The target is general stress protein CsbD from Chryseobacterium, or possibly one domain of it.

Target sequence: METNHNRPRIPFKITGDWKTQSKQLKEKFSVLTDWDLLFTEGKERELIEKVGNRLRKNREEVIDLLKYMNLSSI

Starting nanobody, numbered sequentially along the chain: QVQLQESGGGSVQAGGSLTLSCAASGYTFSTLIMGWFRQAPGKENEGVAAISAKLGLITYADSVKGRFTISRDNAKDTVYLRMNSLKPEDTAIYYCASLDIRDDSSNEYQYWGQGTQVTVSS

The two are predicted to dock like this:
């Protein structure tokens, strides 16, 4: 349920253990910095932009990466 | 709206090979993360292999590394699982599953096939 009519809607949400997921991302992409992966709930857009800028990937590719890492059951 | 149909299952002797296919129907296969799962009788569902939608990232369960290969063909809207050096413990119902990266409401596999039986006899 939305609690703030003026906040931008964030269509993609990070779920699960971001600490573990961000560590795995740094292992796969050593160019990523702690700053690139600094994340606060609700600021998914900023995370996507920082990672995309660092990896030279578009929004869809970054969302692919993040969703794939979140499915980490394998 | 995505529908998944597995095929290629069957019976084979240990050491043999099978290739499973999973055909997707719907508009945008190229935005689907695809995974293969299996469930043996009396056991929990386990992940076998996965492939990302855009980036070509591939993961395998430790139990199948070196024997199984996942691939995708976006022109045919199909994901494959090539299974070599099969063992009796690979006997299971195999399922394909997908998550559309454009579906903002989910970070879990949403669409599942009905499964295809693989039986490996010694």
């Amino acid at each position: 349920m939305e609690t703030n009519h003026n906040r931008p809607r964030i269509p993609f949400k990070i779920t699960g253990d971001w600490k573990t997921q961000s560590k795995q991302l740094k292992e796969k992409f050593s160019v990523l910095t702690d700053w690139d992966l600094l994340f606060t709930e609700g600021k998914e857009r900023e995370l996507i932009e920082k990672v995309g800028n660092r990896l030279r990937k578009n929004r869809e590719e970054v969302i692919d990466l993040l969703k794939y890492m979140n499915l980490s059951s394998i | 709206q995505v529908q998944l149909q597995e095929s290629g299952g069957g019976s084979v002797q240990a050491g043999g090979s099978l290739t499973l296919s999973c055909a997707a129907s719907g508009y945008t296969f190229s935005t689907l993360i695809m995974g293969w799962f299996r469930q043996a009788p009396g056991k929990e569902n386990e992940g076998v292999a996965a492939i990302s939608a855009k980036l070509g990232l591939i993961t395998y369960a430790d139990s199948v590394k070196g024997r199984f290969t996942i691939s995708r063909d976006n022109a045919k809207d199909t994901v494959y699982l090539r299974m070599n050096s099969l063992k009796p413990e690979d006997t299971a119902i195999y399922y394909c599953a997908s998550l559309d990266i454009r579906d903002d409401s989910s970070n879990e596999y949403q669409y599942w096939g009905q499964g295809t039986q693989v039986t490996v006899s010694s």

All structures and outcomes here are computed, and none has been tested in the laboratory.

## Candidate 1: both long loops

With L55->R + N107->Y, the nanobody is predicted to bind far more weakly. In CDR2, L55 lies against the target's K57, E61 and L65. Arginine gives up those contacts and brings a positive charge near K57. In CDR3, tyrosine leans on the target's F12 but loses the hydrogen bonds N107 makes to T15 and K67. Either swap could be costly, and the starting design remains the template.

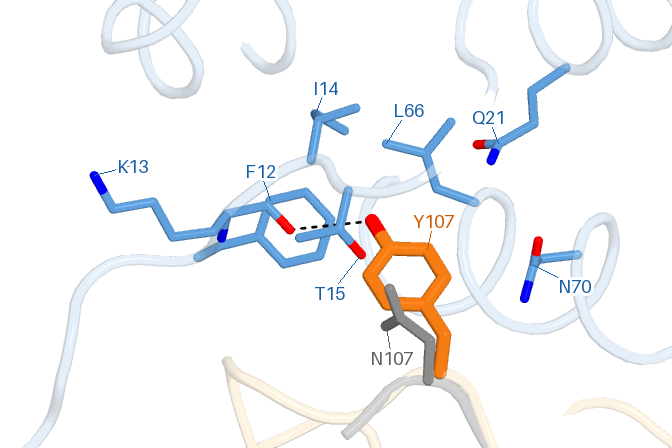
N107->Y near target F12, K13, T15 and N70, with the old binder laid onto the new pose, the old side chain gray, the new one orange and target residues blue. Dashes in these pictures mark polar contacts in a single prediction; the text counts only contacts that most of the models share.

## Candidate 2: two threonines

T31->Q + T59->S scores level with the template, and neither swap is kept. Position 31 in CDR1 only grazes the target's E60 with either side chain. In CDR2, serine retains the hydroxyl of T59 and its hydrogen bonding to the target's Y68, which suggests the methyl group adds little here.

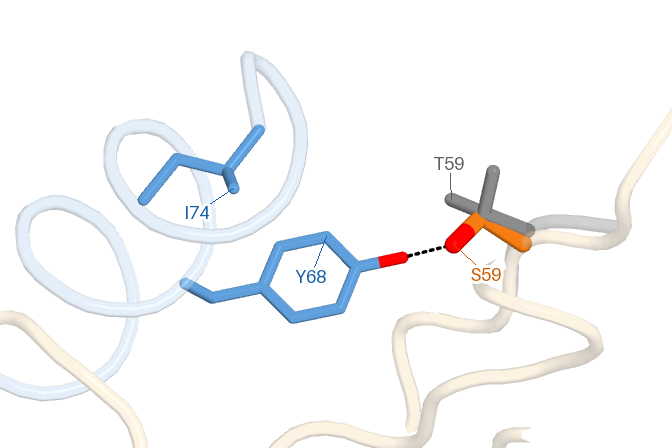
T59->S beside target Y68 and I74.

## Candidate 3: the tip of CDR2

A53->V + L55->A is expected to reduce affinity sharply and is dropped. Valine adds contact with the target's D64, but alanine is too short to reach K57, E61 and L65, and the neighboring binder residue K54 shifts off E60 and D64. Losing leucine is the common thread with candidate 1, although neither candidate tests it alone.

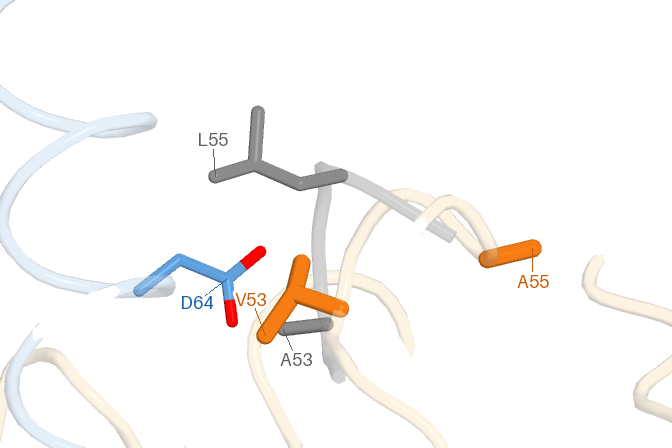
A53->V + L55->A around target D64, with the old binder laid onto the new pose.

## Candidate 4: late CDR3

The pair S106->H + Y109->L gives a poorer predicted binder, so the template stands. Histidine keeps the backbone hydrogen bond to the target's K67, and leucine still meets its L71. The losses fall elsewhere in CDR3: D104 leaves the target's P11, I101 stops resting against K67, and N107 trades a hydrogen bond to K67 for packing. The loop may be sitting less comfortably.

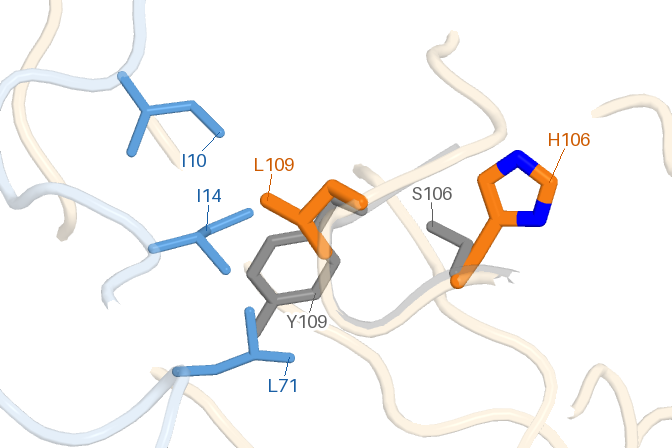
S106->H + Y109->L with target I10, I14 and L71, the old binder laid onto the new pose.

## Candidate 5: the base of CDR3

On its own, L99->V scores below the template and is set aside. Leucine reaches both K67 and L71 on the target's helix, whereas valine, one carbon shorter, only brushes L71. The binder's D104 gains contact with the target's I10 and F12, apparently too little to replace that hydrophobic packing.

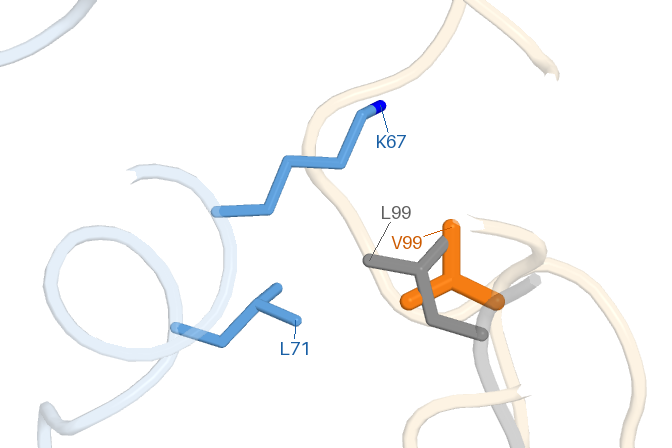
L99->V facing target K67 and L71.

## Candidate 6: CDR1

T31->N leaves predicted binding essentially unchanged and is not carried forward. Threonine's glancing contact with the target's E60 disappears, and the binder's K54 slides from E60 toward E61. Together with the glutamine in candidate 2, this suggests that position 31 is peripheral.

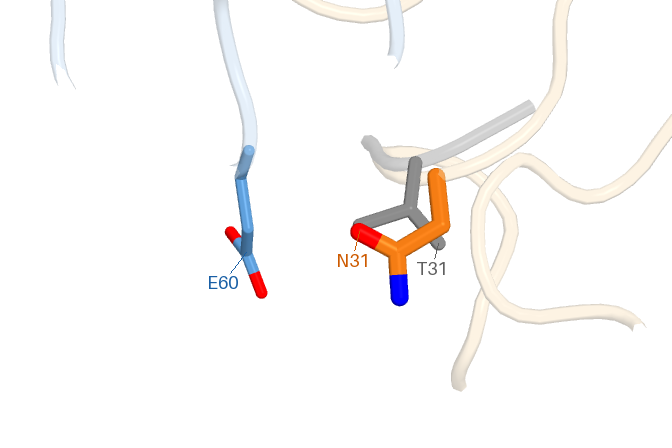
T31->N near target E60.

## Candidate 7: two sites in CDR2

A50->I + K54->F is predicted to bind more tightly and becomes the template. Where alanine hardly reaches the target, isoleucine fills in against its Y68, L71 and S72. Phenylalanine sacrifices the salt bridge from K54 to the target's E60 but lies across E60, E61 and D64. Acidic side chains have nonpolar stems, and covering them may be worth more than an exposed ion pair, though the two swaps share the credit.

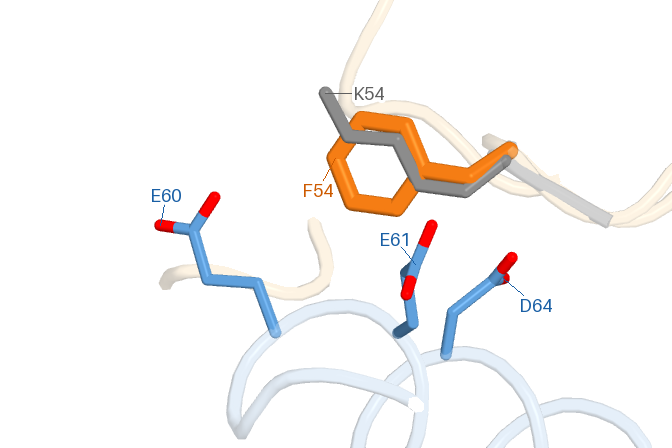
K54->F against target E60, E61 and D64.

## Candidate 8: positions 54 and 101

F54->I + I101->Q is expected to hurt binding, and both swaps are discarded. Isoleucine at 54 covers the target's E60 and D64 but misses E61. Glutamine at 101 keeps a backbone hydrogen bond to K67 while losing the packing against E60 and D64. Both thin the cover over the same acidic patch, a plausible cause, and the binder's I33 and T59 also lose contacts with the target's Y68.

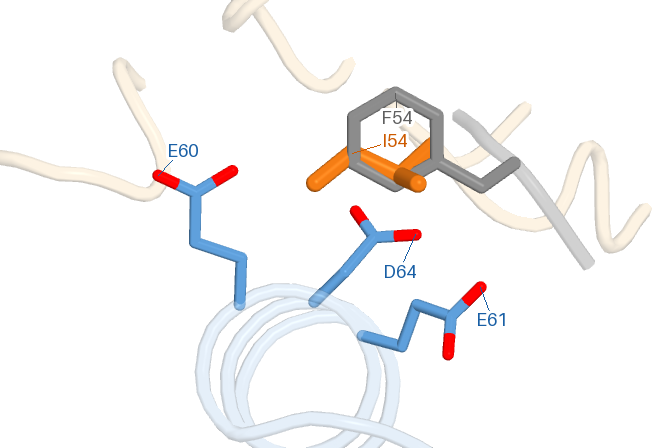
F54->I beside target E60, E61 and D64.

## Candidate 9: the middle of CDR3

The single swap D104->F is expected to enhance affinity, and it joins the template. Aspartate only skims the target's I10, P11 and F12. Phenylalanine settles against all three and reaches I63 on the helix as well. These residues form a nonpolar patch, so an aromatic ring probably suits it much better than a carboxylate that prefers to stay in water.

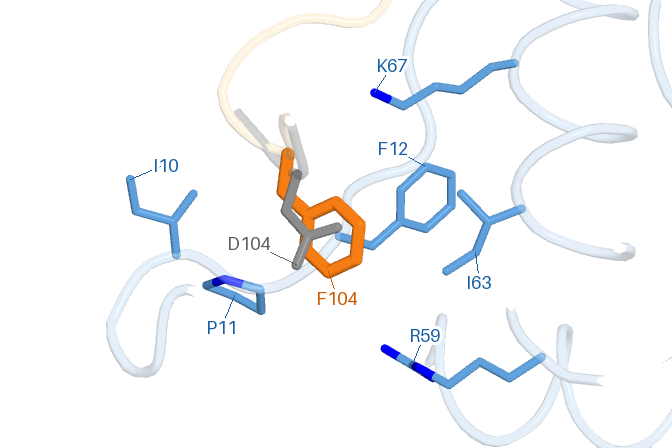
D104->F among target I10, P11, F12, R59, I63 and K67.

## Candidate 10: late CDR2

I58->A makes no appreciable difference to the prediction, so isoleucine stays. This position holds the target's Y68 through a backbone hydrogen bond, which alanine makes too. The binder's adjacent L57 loses a contact with the target's F29 at no evident cost.

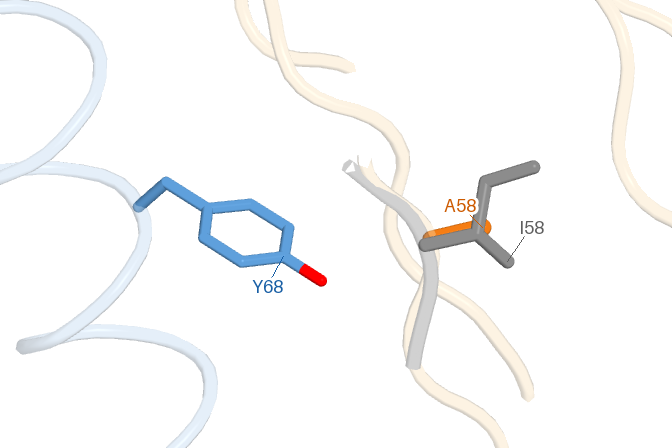
I58->A next to target Y68.

## Candidate 11: position 103

D103->G yields a poorer predicted binder and is not adopted. The backbone hydrogen bond to the target's K67 survives, but F104 loses the target's F12 and I101 loses its packing against K67, while S105 and S106 find new contacts. Glycine's flexibility may let CDR3 rearrange at the expense of its hydrophobic anchors.

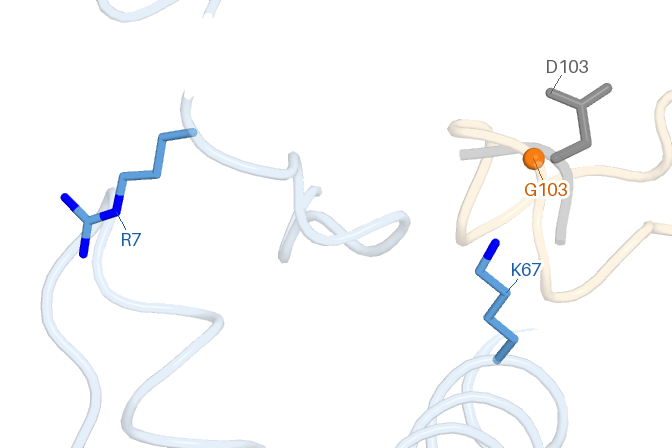
D103->G with target R7 and K67.

## Candidate 12: CDR1 and CDR3

L32->Q + I101->V scores above the template and replaces it. Neither residue at 32 holds a lasting contact with the target. At 101, isoleucine lies against the target's E60, D64 and K67, whereas the smaller valine nestles against I63 and D64 with a backbone hydrogen bond to K67. The binder's R102 now reaches E60. A better fit at 101 is the visible explanation, but an indirect effect of Q32 cannot be excluded.

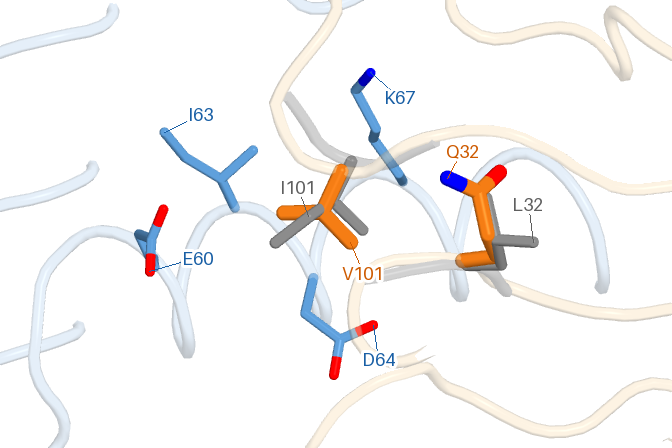
L32->Q + I101->V with target E60, I63, D64 and K67.

## Candidate 13: positions 101 and 106

With V101->G + S106->G, predicted affinity falls steeply, and the template is retained. Position 101 no longer has a side chain to set against the target's I63 and D64, and R102 loses its salt bridge to E60. The glycines make new backbone hydrogen bonds to the target's D64 and I10, and D103 pairs with its R59. These apparently cannot offset the lost packing and a presumably floppier loop.

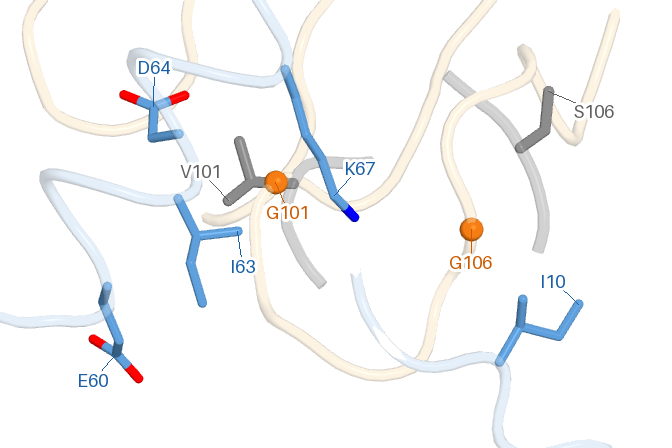
V101->G + S106->G with target I10, E60, I63, D64 and K67.

## Candidate 14: position 101 alone

V101->W also scores far below the template and is dropped. Tryptophan touches the target's E60, I63 and D64, but the backbone hydrogen bonds from binder positions 100 and 101 to K67 vanish, and R102 no longer lies against E60. The ring probably pushes the loop out of place. Taken with glutamine, glycine and isoleucine, this points to a site sized for a compact hydrophobic group.

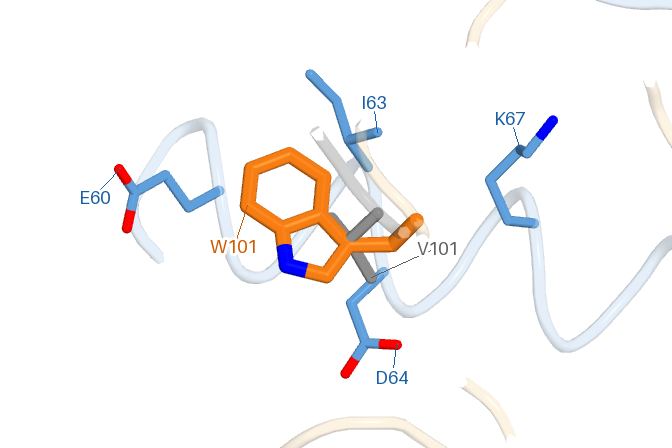
V101->W against target E60, I63, D64 and K67.

## Candidate 15: position 106 alone

The S106->I variant is predicted to bind much more weakly, so serine stays. Its backbone hydrogen bond to the target's K67 persists, while R102 loses packing against E60 and E108 loses a hydrogen bond to N70. The contacts hardly explain so large a drop. Since histidine and glycine also appear in weaker candidates, serine may be supporting the shape of CDR3.

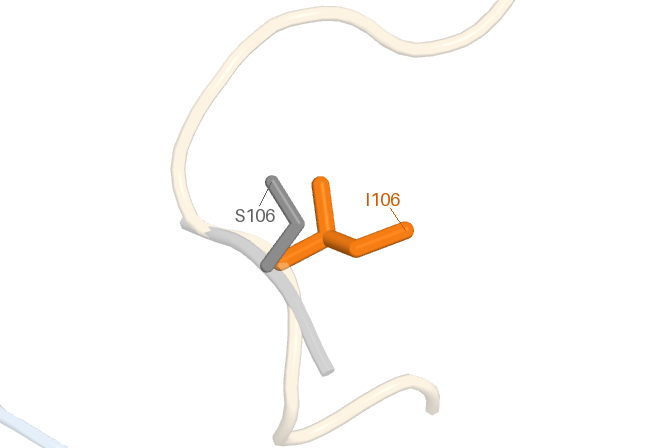
S106->I, with no target residue close enough to be drawn.

## Candidate 16: positions 50 and 104

I50->A + F104->Y is about equal to the template in predicted binding and is not taken up. Alanine gives up the target's L71 and only grazes Y68. Tyrosine keeps the ring against I10, P11, F12 and I63, though not R59. Unless the swaps cancel, either ring serves at 104 and I50 is dispensable, hinting that F54 matters more in candidate 7.

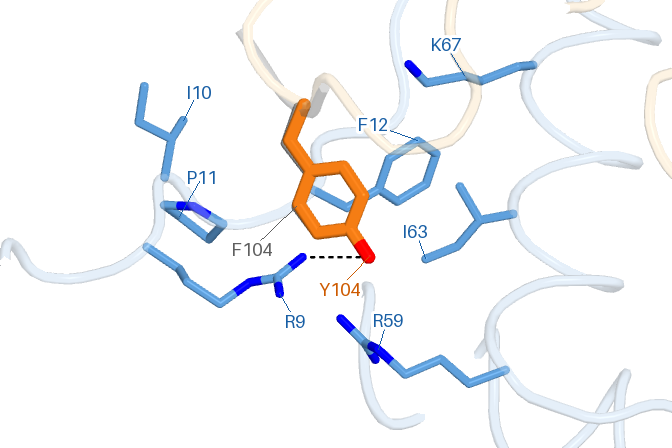
F104->Y among target R9, I10, P11, F12, R59, I63 and K67.

## Candidate 17: position 52

S52->K is expected to hurt binding severely and is discarded. In the template, this small CDR2 residue sits against the target's Y68. With lysine, the complex cannot be placed reliably, so no new contacts can be read from it. A long, charged side chain probably has no room there.

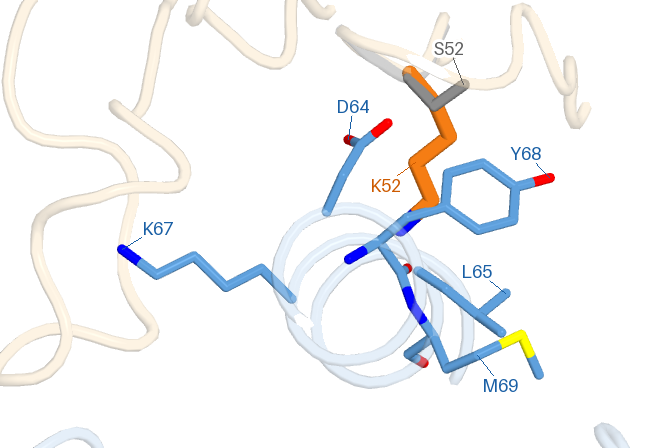
S52->K laid onto the earlier design's pose, near target D64, L65, K67, Y68 and M69.

## What the predictions favor

The best design is candidate 12, which carries L32->Q + A50->I + K54->F + I101->V + D104->F. It is predicted to bind far more tightly than the starting nanobody, with a confidently modelled interface.

Final sequence: QVQLQESGGGSVQAGGSLTLSCAASGYTFSTQIMGWFRQAPGKENEGVAIISAFLGLITYADSVKGRFTISRDNAKDTVYLRMNSLKPEDTAIYYCASLDVRDFSSNEYQYWGQGTQVTVSS

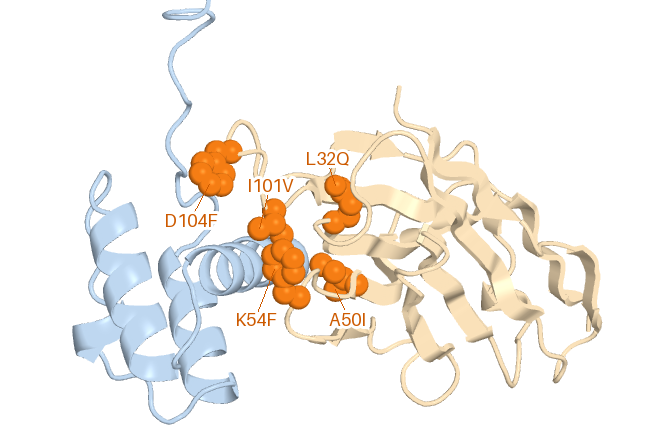
The whole final complex, with the target pale blue, the binder pale orange and the side chains that differ from the start as orange spheres.

The predictions favor covering the target's helix from E60 to S72, and the adjoining I10 to F12 loop, with well-fitted nonpolar groups. The clearest gain is an aromatic ring at binder position 104, over the target's I10, P11, F12 and I63. Leucine at 99 suits the target's K67 and L71, and valine at 101 fits I63 and D64. Phenylalanine at 54 and leucine at 55 cover the stretch around the target's E61, though the evidence for both comes from paired swaps.

Polar contacts complete the modelled interface. The CDR2 backbone holds the target's D64 and Y68, the CDR3 backbone gathers around K67, R102 pairs with E60, and N107 bonds to K13, T15 and N70. Binder positions 31 and 58 appear tolerant, as does serine for threonine at 59.

The predictions argue for keeping serine at binder positions 52 and 106, and against shortening 99, putting a large ring at 101 or introducing glycine at the tested CDR3 sites. A positive charge at 55, beside the target's K57, also looks best avoided.